The target is a DUF4019 domain-containing protein from Desulfocurvibacter africanus: MALFLSLFLMLDGPAYAARPGVPAAALEAAMDWLVLLDAGKYAESWTRAGRDFRQGLGKAEWARRMAAVRSELGANTSRKPIDARYARETEPAGAAGECLVILFGAVYEKVSYTTETLTLCREDGRWRVAGYFIR

The starting design is a 70-residue minibinder: MIKLKEMSEERRKEIVEALLEEQIEEKDIKTKEDIEALAKEVKENFYGGFDIDELEEVAIEVLKEYFGFN

The site is mostly the face of a β-sheet, where the target presents Ala87, Val101, Leu103, Thr117 and Phe133, flanked by Arg85 and Arg135. The binder lays helix 1 across these strands, while helix 2 reaches the target's Phe133 and Arg135. In the loop that follows, binder Tyr47 and Gly49 make backbone hydrogen bonds to target Tyr132 and Ala130. The structures and binding effects described here all come from prediction, and none has been measured.

We begin with E44L, in helix 2, where the glutamate only grazes the target's Arg65. The calculation disfavors this variant relative to the starting design. It yields no reliable bound arrangement, and so marginal an original contact does not explain the loss.

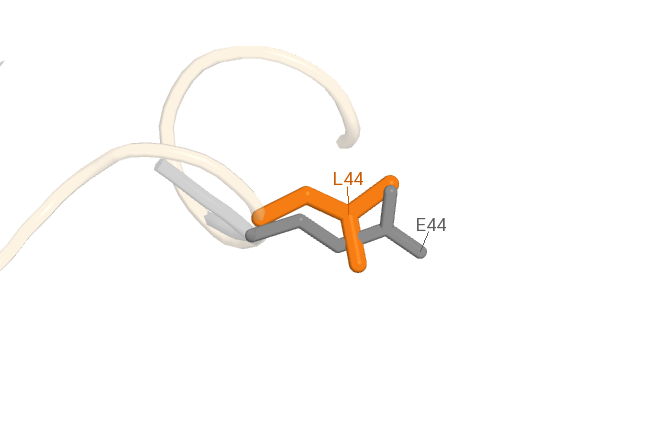
E44L is shown with the old side chain in gray and the new in orange; target residues, blue in the close-ups, are too distant to appear here. Each close-up shows one of several predicted models, with close polar atoms joined by dashes; a bond that most other predictions lack is treated as absent in the text.

Q23E puts a charge on a helix 1 position that rests against the target's Arg135. Predicted binding is about the same, and the starting design remains the incumbent. Glu23 forms a salt bridge with the arginine, but binder Ile2, Glu22 and Tyr47 each lose some packing, which may cancel the benefit.

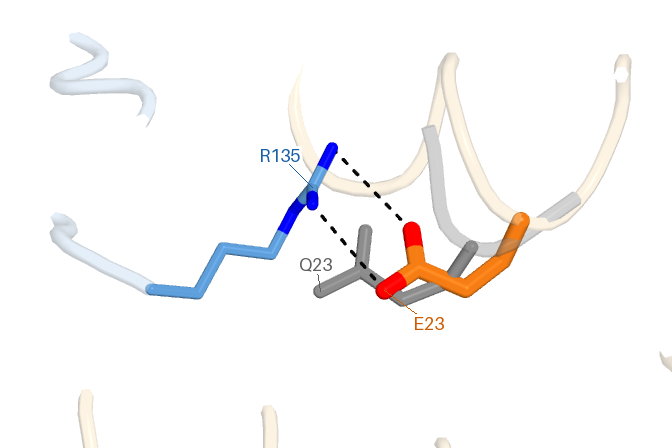
Q23E is shown beside target Arg135.

In helix 2, E41D shortens an acid that is salt-bridged to the same target arginine. The edit is predicted to be harmless, with no gain, and is not kept. Aspartate preserves the bridge and packs against the arginine, so either length of acid seems to serve.

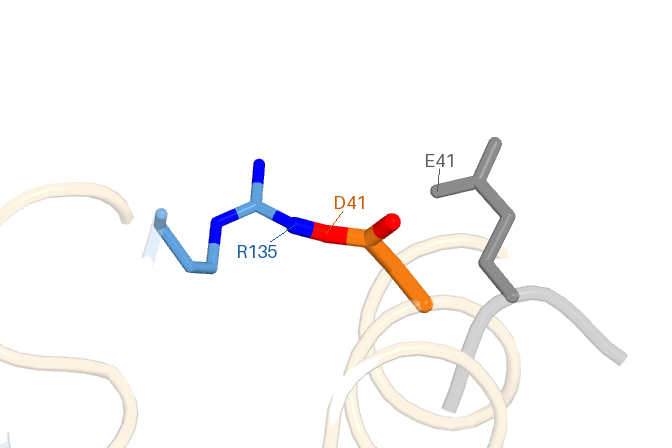
E41D is shown with target Arg135.

F50T replaces a binder loop phenylalanine that lightly brushes the target's Thr119. This variant underperforms in silico and cannot be placed on the target with confidence. Since the ring contributes little direct contact, it may instead support the binder's own fold and position the neighboring loop residues.

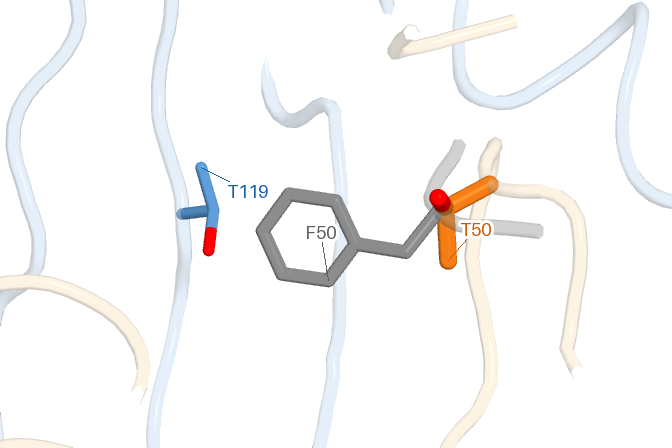
F50T is shown near target Thr119.

E25K reverses a charge in helix 1, at a position with no persistent target contact. The variant is predicted to bind more tightly and becomes the incumbent. Lys25 finds no steady partner either, but contacts along the helix rearrange: binder Ala18 trades target Leu103 for Val101, binder Glu21 picks up Leu103, and binder Arg11 hydrogen-bonds to the backbone of target Gly97. Removing an acid from this very acidic stretch may ease longer-range repulsion from the target's Asp83.

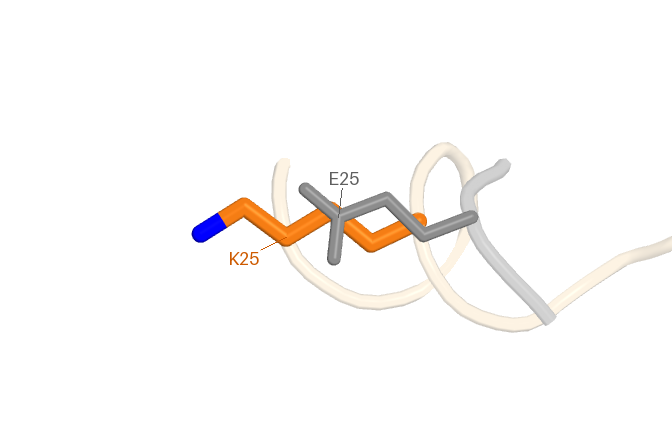
E25K is shown with no target residue near enough to draw.

E21D/N45H changes both helices. Binder Glu21 bridges to target Arg85 and lies against Leu103 and the like-charged Asp83, while binder Asn45 touches target Phe133 and Arg135. The pair is disfavored by the calculation. Asp21 retains both the bridge and the unfavorable acidic neighbor, His45 touches only Phe133, and binder Lys25 now comes close to the positive Arg85. Thinner packing or the new repulsion could be responsible, and the edits cannot be judged separately.

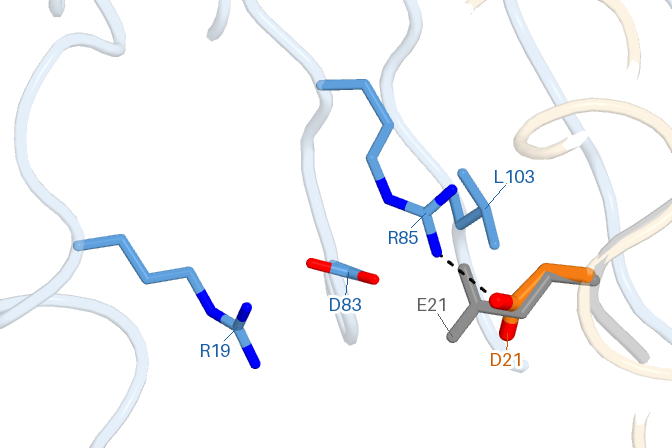
E21D is shown among target residues including Asp83, Arg85 and Leu103.

R11F alters the beginning of helix 1, where the arginine contacts the target's Ala87 and the backbone of Gly97. The calculation strongly favors it, and it joins Lys25 in the incumbent. The ring lies against target Ala87, Arg88, Glu89 and Cys99, and binder Met7 and Ser8 now engage Glu89 too. A flat, nonpolar side chain probably covers this patch better than a flexible cation, and may help settle the preceding loop.

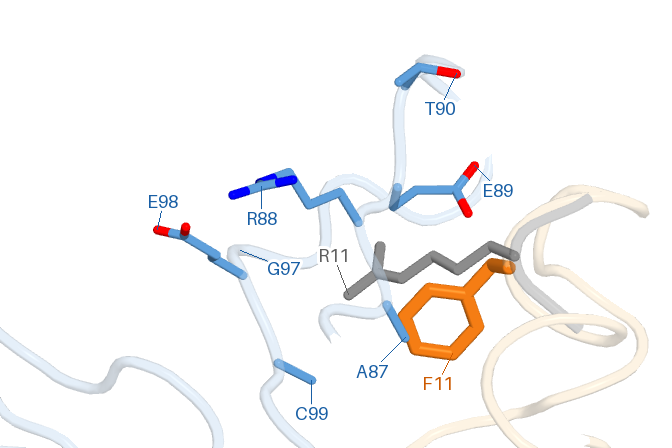
R11F is shown with target Ala87, Arg88, Glu89, Gly97 and Cys99.

F46L edits the loop after helix 2, where the phenylalanine sits over the target's Gly131 and Phe133. This variant is predicted to bind much more weakly. Leucine still reaches Phe133 but loses Gly131. A glycine leaves a hollow on the face of a sheet, and an aromatic ring plausibly fills it better than a shorter, branched side chain.

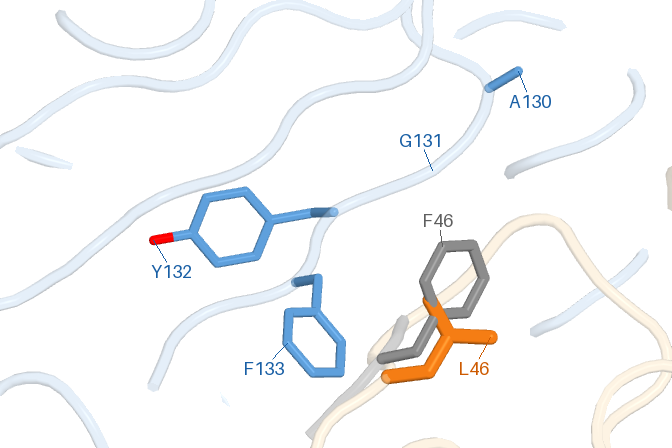
F46L is shown against the target strand from Ala130 to Phe133.

L19E introduces an acid in the middle of helix 1, where leucine contacts the target's Thr117 and Phe133. It is predicted to be very harmful. The glutamate hydrogen-bonds to target Thr117 and Thr119 but gives up the leucine's packing. Those bonds probably cannot repay the cost of stripping water from a carboxylate.

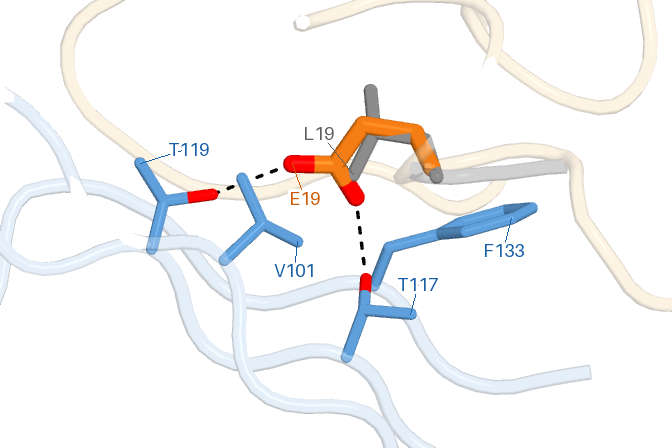
L19E is shown with target Val101, Thr117, Thr119 and Phe133.

Next door, A18D replaces a methyl group that lies against the target's Arg85 and Val101. The variant underperforms badly in silico, and no dependable binding geometry emerges. Although the arginine offers a possible partner, the likely difficulty is forcing a larger, charged group against the valine where helix and sheet come close.

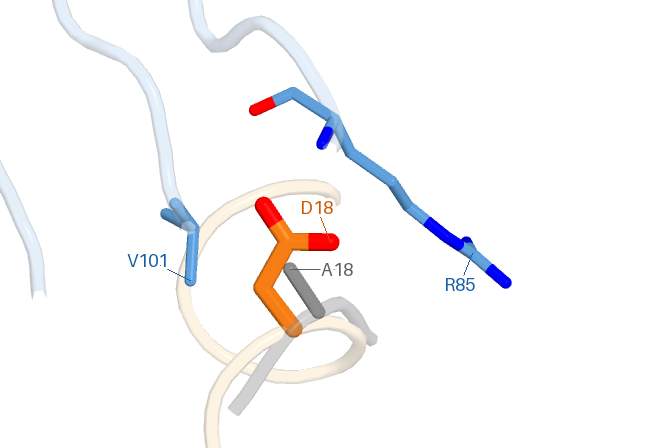
A18D is overlaid on the earlier design's pose, beside target Arg85 and Val101.

F11L/N45G changes the ring lying on target Ala87, Arg88, Glu89 and Cys99, along with an asparagine that touches target Phe133 and shares a backbone hydrogen bond with Ile134. The calculation strongly disfavors the combination. Leu11 keeps only Ala87 and Cys99, Gly45 hardly engages the strand, and the binder shifts, releasing its Met1 from target Asp52 and Gln55. Both a smaller contact surface and a more flexible helix end could contribute.

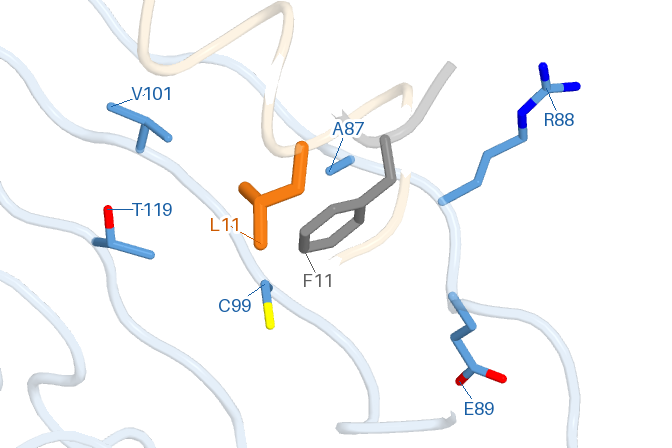
F11L is shown with target residues including Ala87, Arg88, Glu89 and Cys99.

E22Y/Q23E alters adjacent positions in helix 1. Binder Glu22 lies on target Leu103 and Thr115 and hydrogen-bonds to Tyr113, while binder Gln23 touches target Arg135. This variant outperforms the incumbent in silico, so both edits are carried forward with Phe11 and Lys25. Tyr22 packs against Leu103, Tyr113 and Thr115, and Glu23 takes over the Arg135 salt bridge from binder Glu41. Because Q23E alone made little difference earlier, it is tempting to credit the ring's fit to a largely nonpolar patch, but the background has changed and the edits may work together.

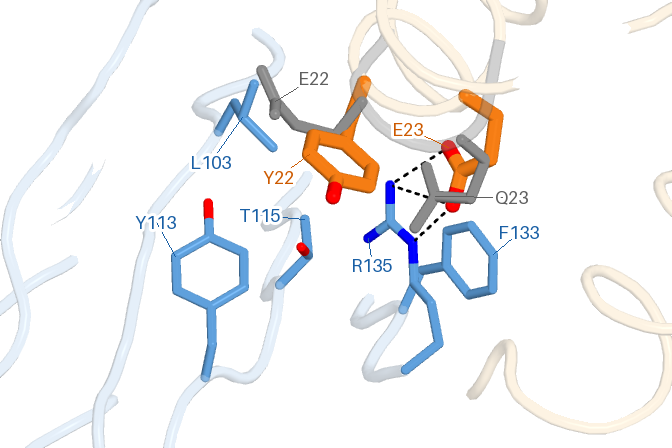
E22Y/Q23E is shown with target Leu103, Tyr113, Thr115, Phe133 and Arg135.

F11L now comes by itself, replacing a ring that contacts the target's Ala87, Arg88, Glu89, Gly97 and Cys99. Predicted binding is far weaker. Leucine holds only Ala87, and binder Ser8 loses its hydrogen bonds to target Glu89. With the edit isolated, it appears that hydrophobicity alone is insufficient and that the breadth of the ring matters.

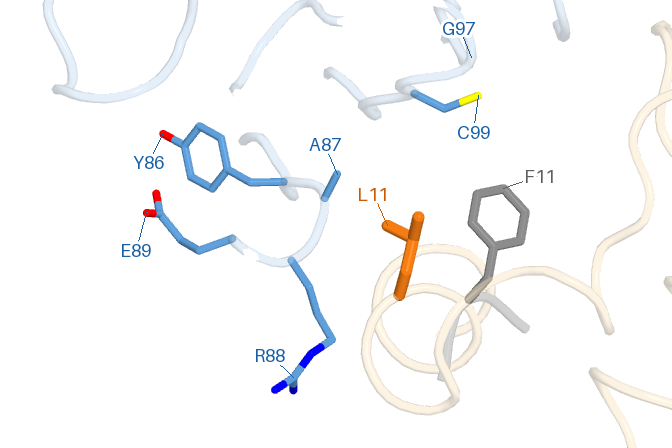
F11L is shown beside target Tyr86 through Glu89, Gly97 and Cys99.

Y22F removes the hydroxyl from the binder ring resting on target Leu103, Tyr113 and Thr115. The calculation is essentially indifferent, and the incumbent keeps tyrosine. Phenylalanine makes the same contacts, suggesting that the ring does the work at this position.

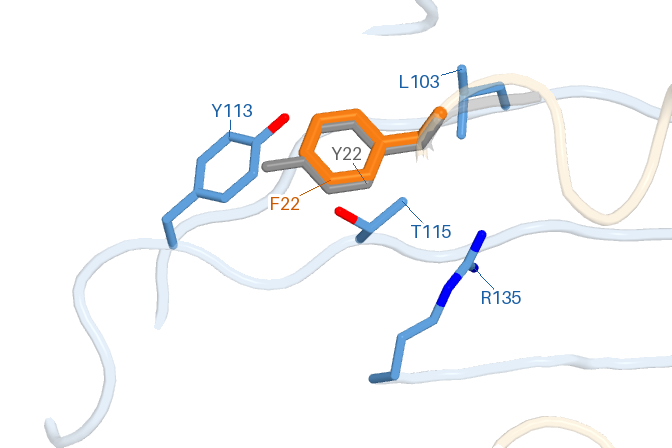
Y22F is shown with target Leu103, Tyr113, Thr115 and Arg135.

E23Q/K25E restores two starting residues, replacing the glutamate paired with target Arg135 and a lysine that just reaches target Asp83. Together the edits are predicted to be very harmful. Gln23 merely touches the arginine, Glu25 has no stable partner, and binder Tyr22 loses target Leu103. Binder Glu41 recovers its bridge to Arg135, apparently without compensating. Poorer charge matching at both positions is a reasonable reading, though their shares are unknown.

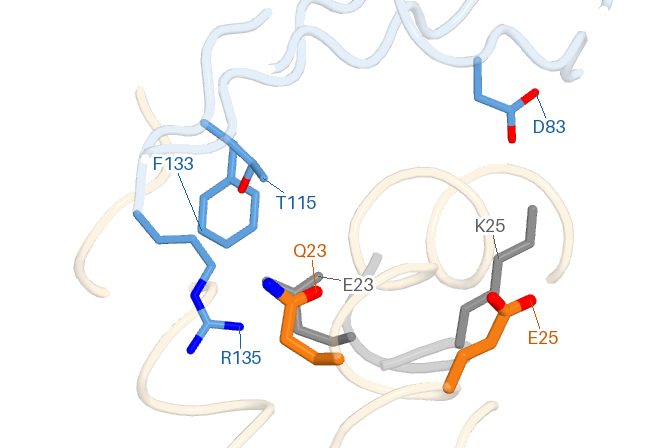
E23Q/K25E is shown with target Asp83, Thr115, Phe133 and Arg135.

E23L swaps that same partner of target Arg135 for a nonpolar residue, leaving binder Lys25 in place. It is strongly disfavored by the calculation. Leucine packs against target Phe133 and Arg135 but cannot form the salt bridge, and binder Leu20 loses its contact with Phe133. The charge thus seems valuable in this background, even though adding it to the starting design, where Glu41 supplied a bridge, changed little.

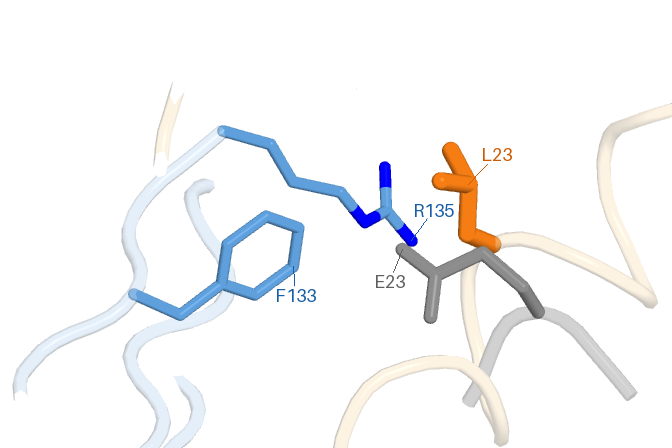
E23L is shown beside target Phe133 and Arg135.

V42T puts a hydroxyl in place of a methyl on a helix 2 residue touching the target's Phe133. The edit is predicted to be harmless but brings no advantage, so valine stays. Threonine maintains the contact, presumably because its branched shape is so similar.

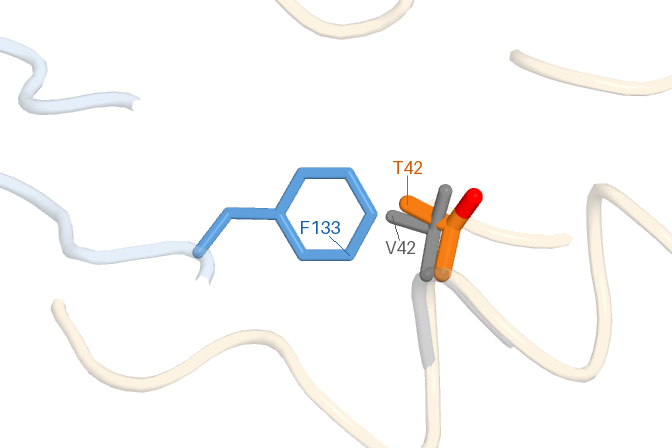
V42T is shown against target Phe133.

E41Y places an aromatic ring where the incumbent's glutamate leans on target Arg135 without a salt bridge. The variant is predicted to bind far more weakly. Tyrosine contacts target Phe133 and Arg135, while binder Glu14, Leu20 and Glu21 each lose a contact. Given that aspartate was tolerated earlier, the ring may disturb the seating of helix 1, or negative charge near the arginine may help even without direct pairing.

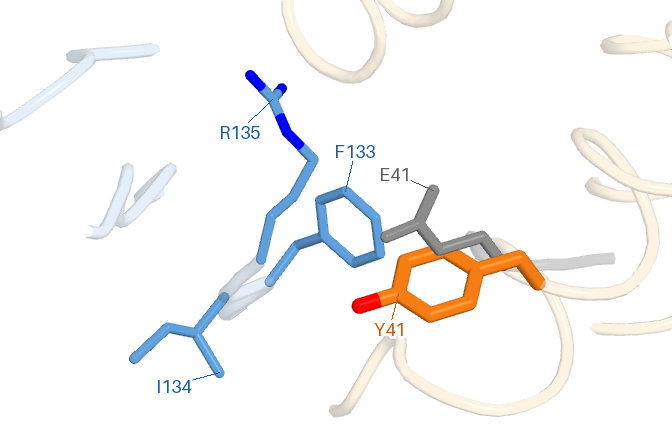
E41Y is shown with target Phe133, Ile134 and Arg135.

M1A trims the binder's N-terminal residue, which packs against target Gln55 and Gly56 and makes backbone hydrogen bonds to Asp52 and Gln55. It performs about as well as the incumbent in silico and is not adopted. Alanine loses the packing but keeps the hydrogen bonds, so the methionine side chain appears dispensable.

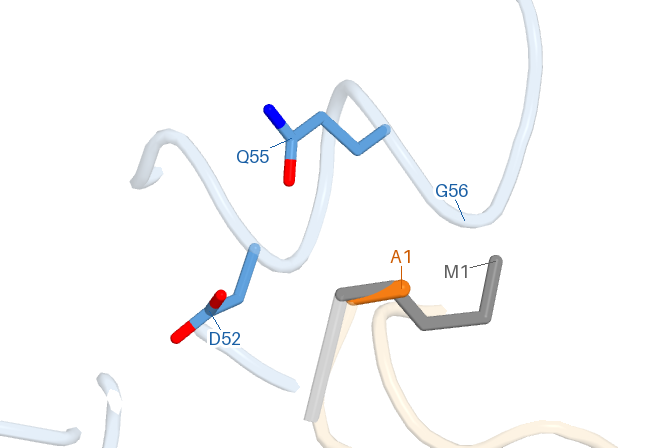
M1A is shown with target Asp52, Gln55 and Gly56.

The best design overall carries R11F/E22Y/Q23E/K25 in its first helix, the lysine coming from E25K. It has a confidently modelled interface and is strongly favored over the start by the calculation: MIKLKEMSEEFRKEIVEALLEYEIKEKDIKTKEDIEALAKEVKENFYGGFDIDELEEVAIEVLKEYFGFN

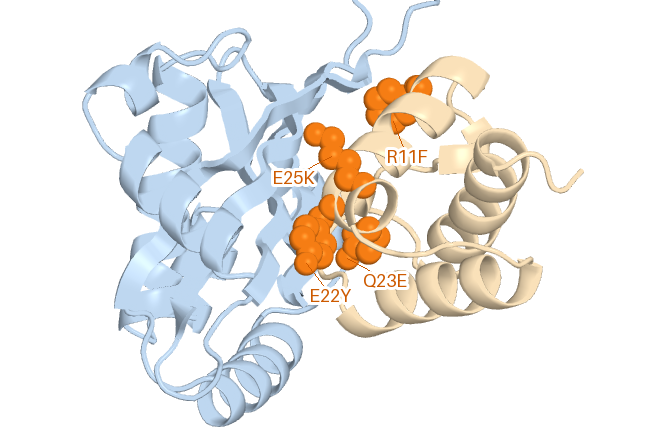
The final complex is shown with the target in pale blue, the binder in pale orange and the side chains that differ from the start as orange spheres.

Against this target, the predictions favor a binder that covers the sheet with well-placed aromatic rings. The clearest cases are binder Phe11, on the patch around target Ala87 and Cys99, and binder Phe46, over target Gly131; leucine is a poor substitute at either. Tyrosine and phenylalanine serve about equally at binder position 22, against target Leu103 and Tyr113. Between these rings, binder Ala18 and Leu19 are best kept nonpolar, since an acid at either is heavily penalized.

Around that core, the predictions favor glutamate at binder position 23 to pair with target Arg135, an acid over a bulky ring at 41, and lysine over glutamate at 25. The best design also retains the backbone hydrogen bonds from binder Asn45, Tyr47 and Gly49 to the target strand spanning Ala130 to Ile134. Binder positions 1 and 42 tolerate alanine and threonine, respectively. Sparse contact does not make a residue free to change, however, as the calculation prefers binder Glu44 and Phe50 to the replacements tried.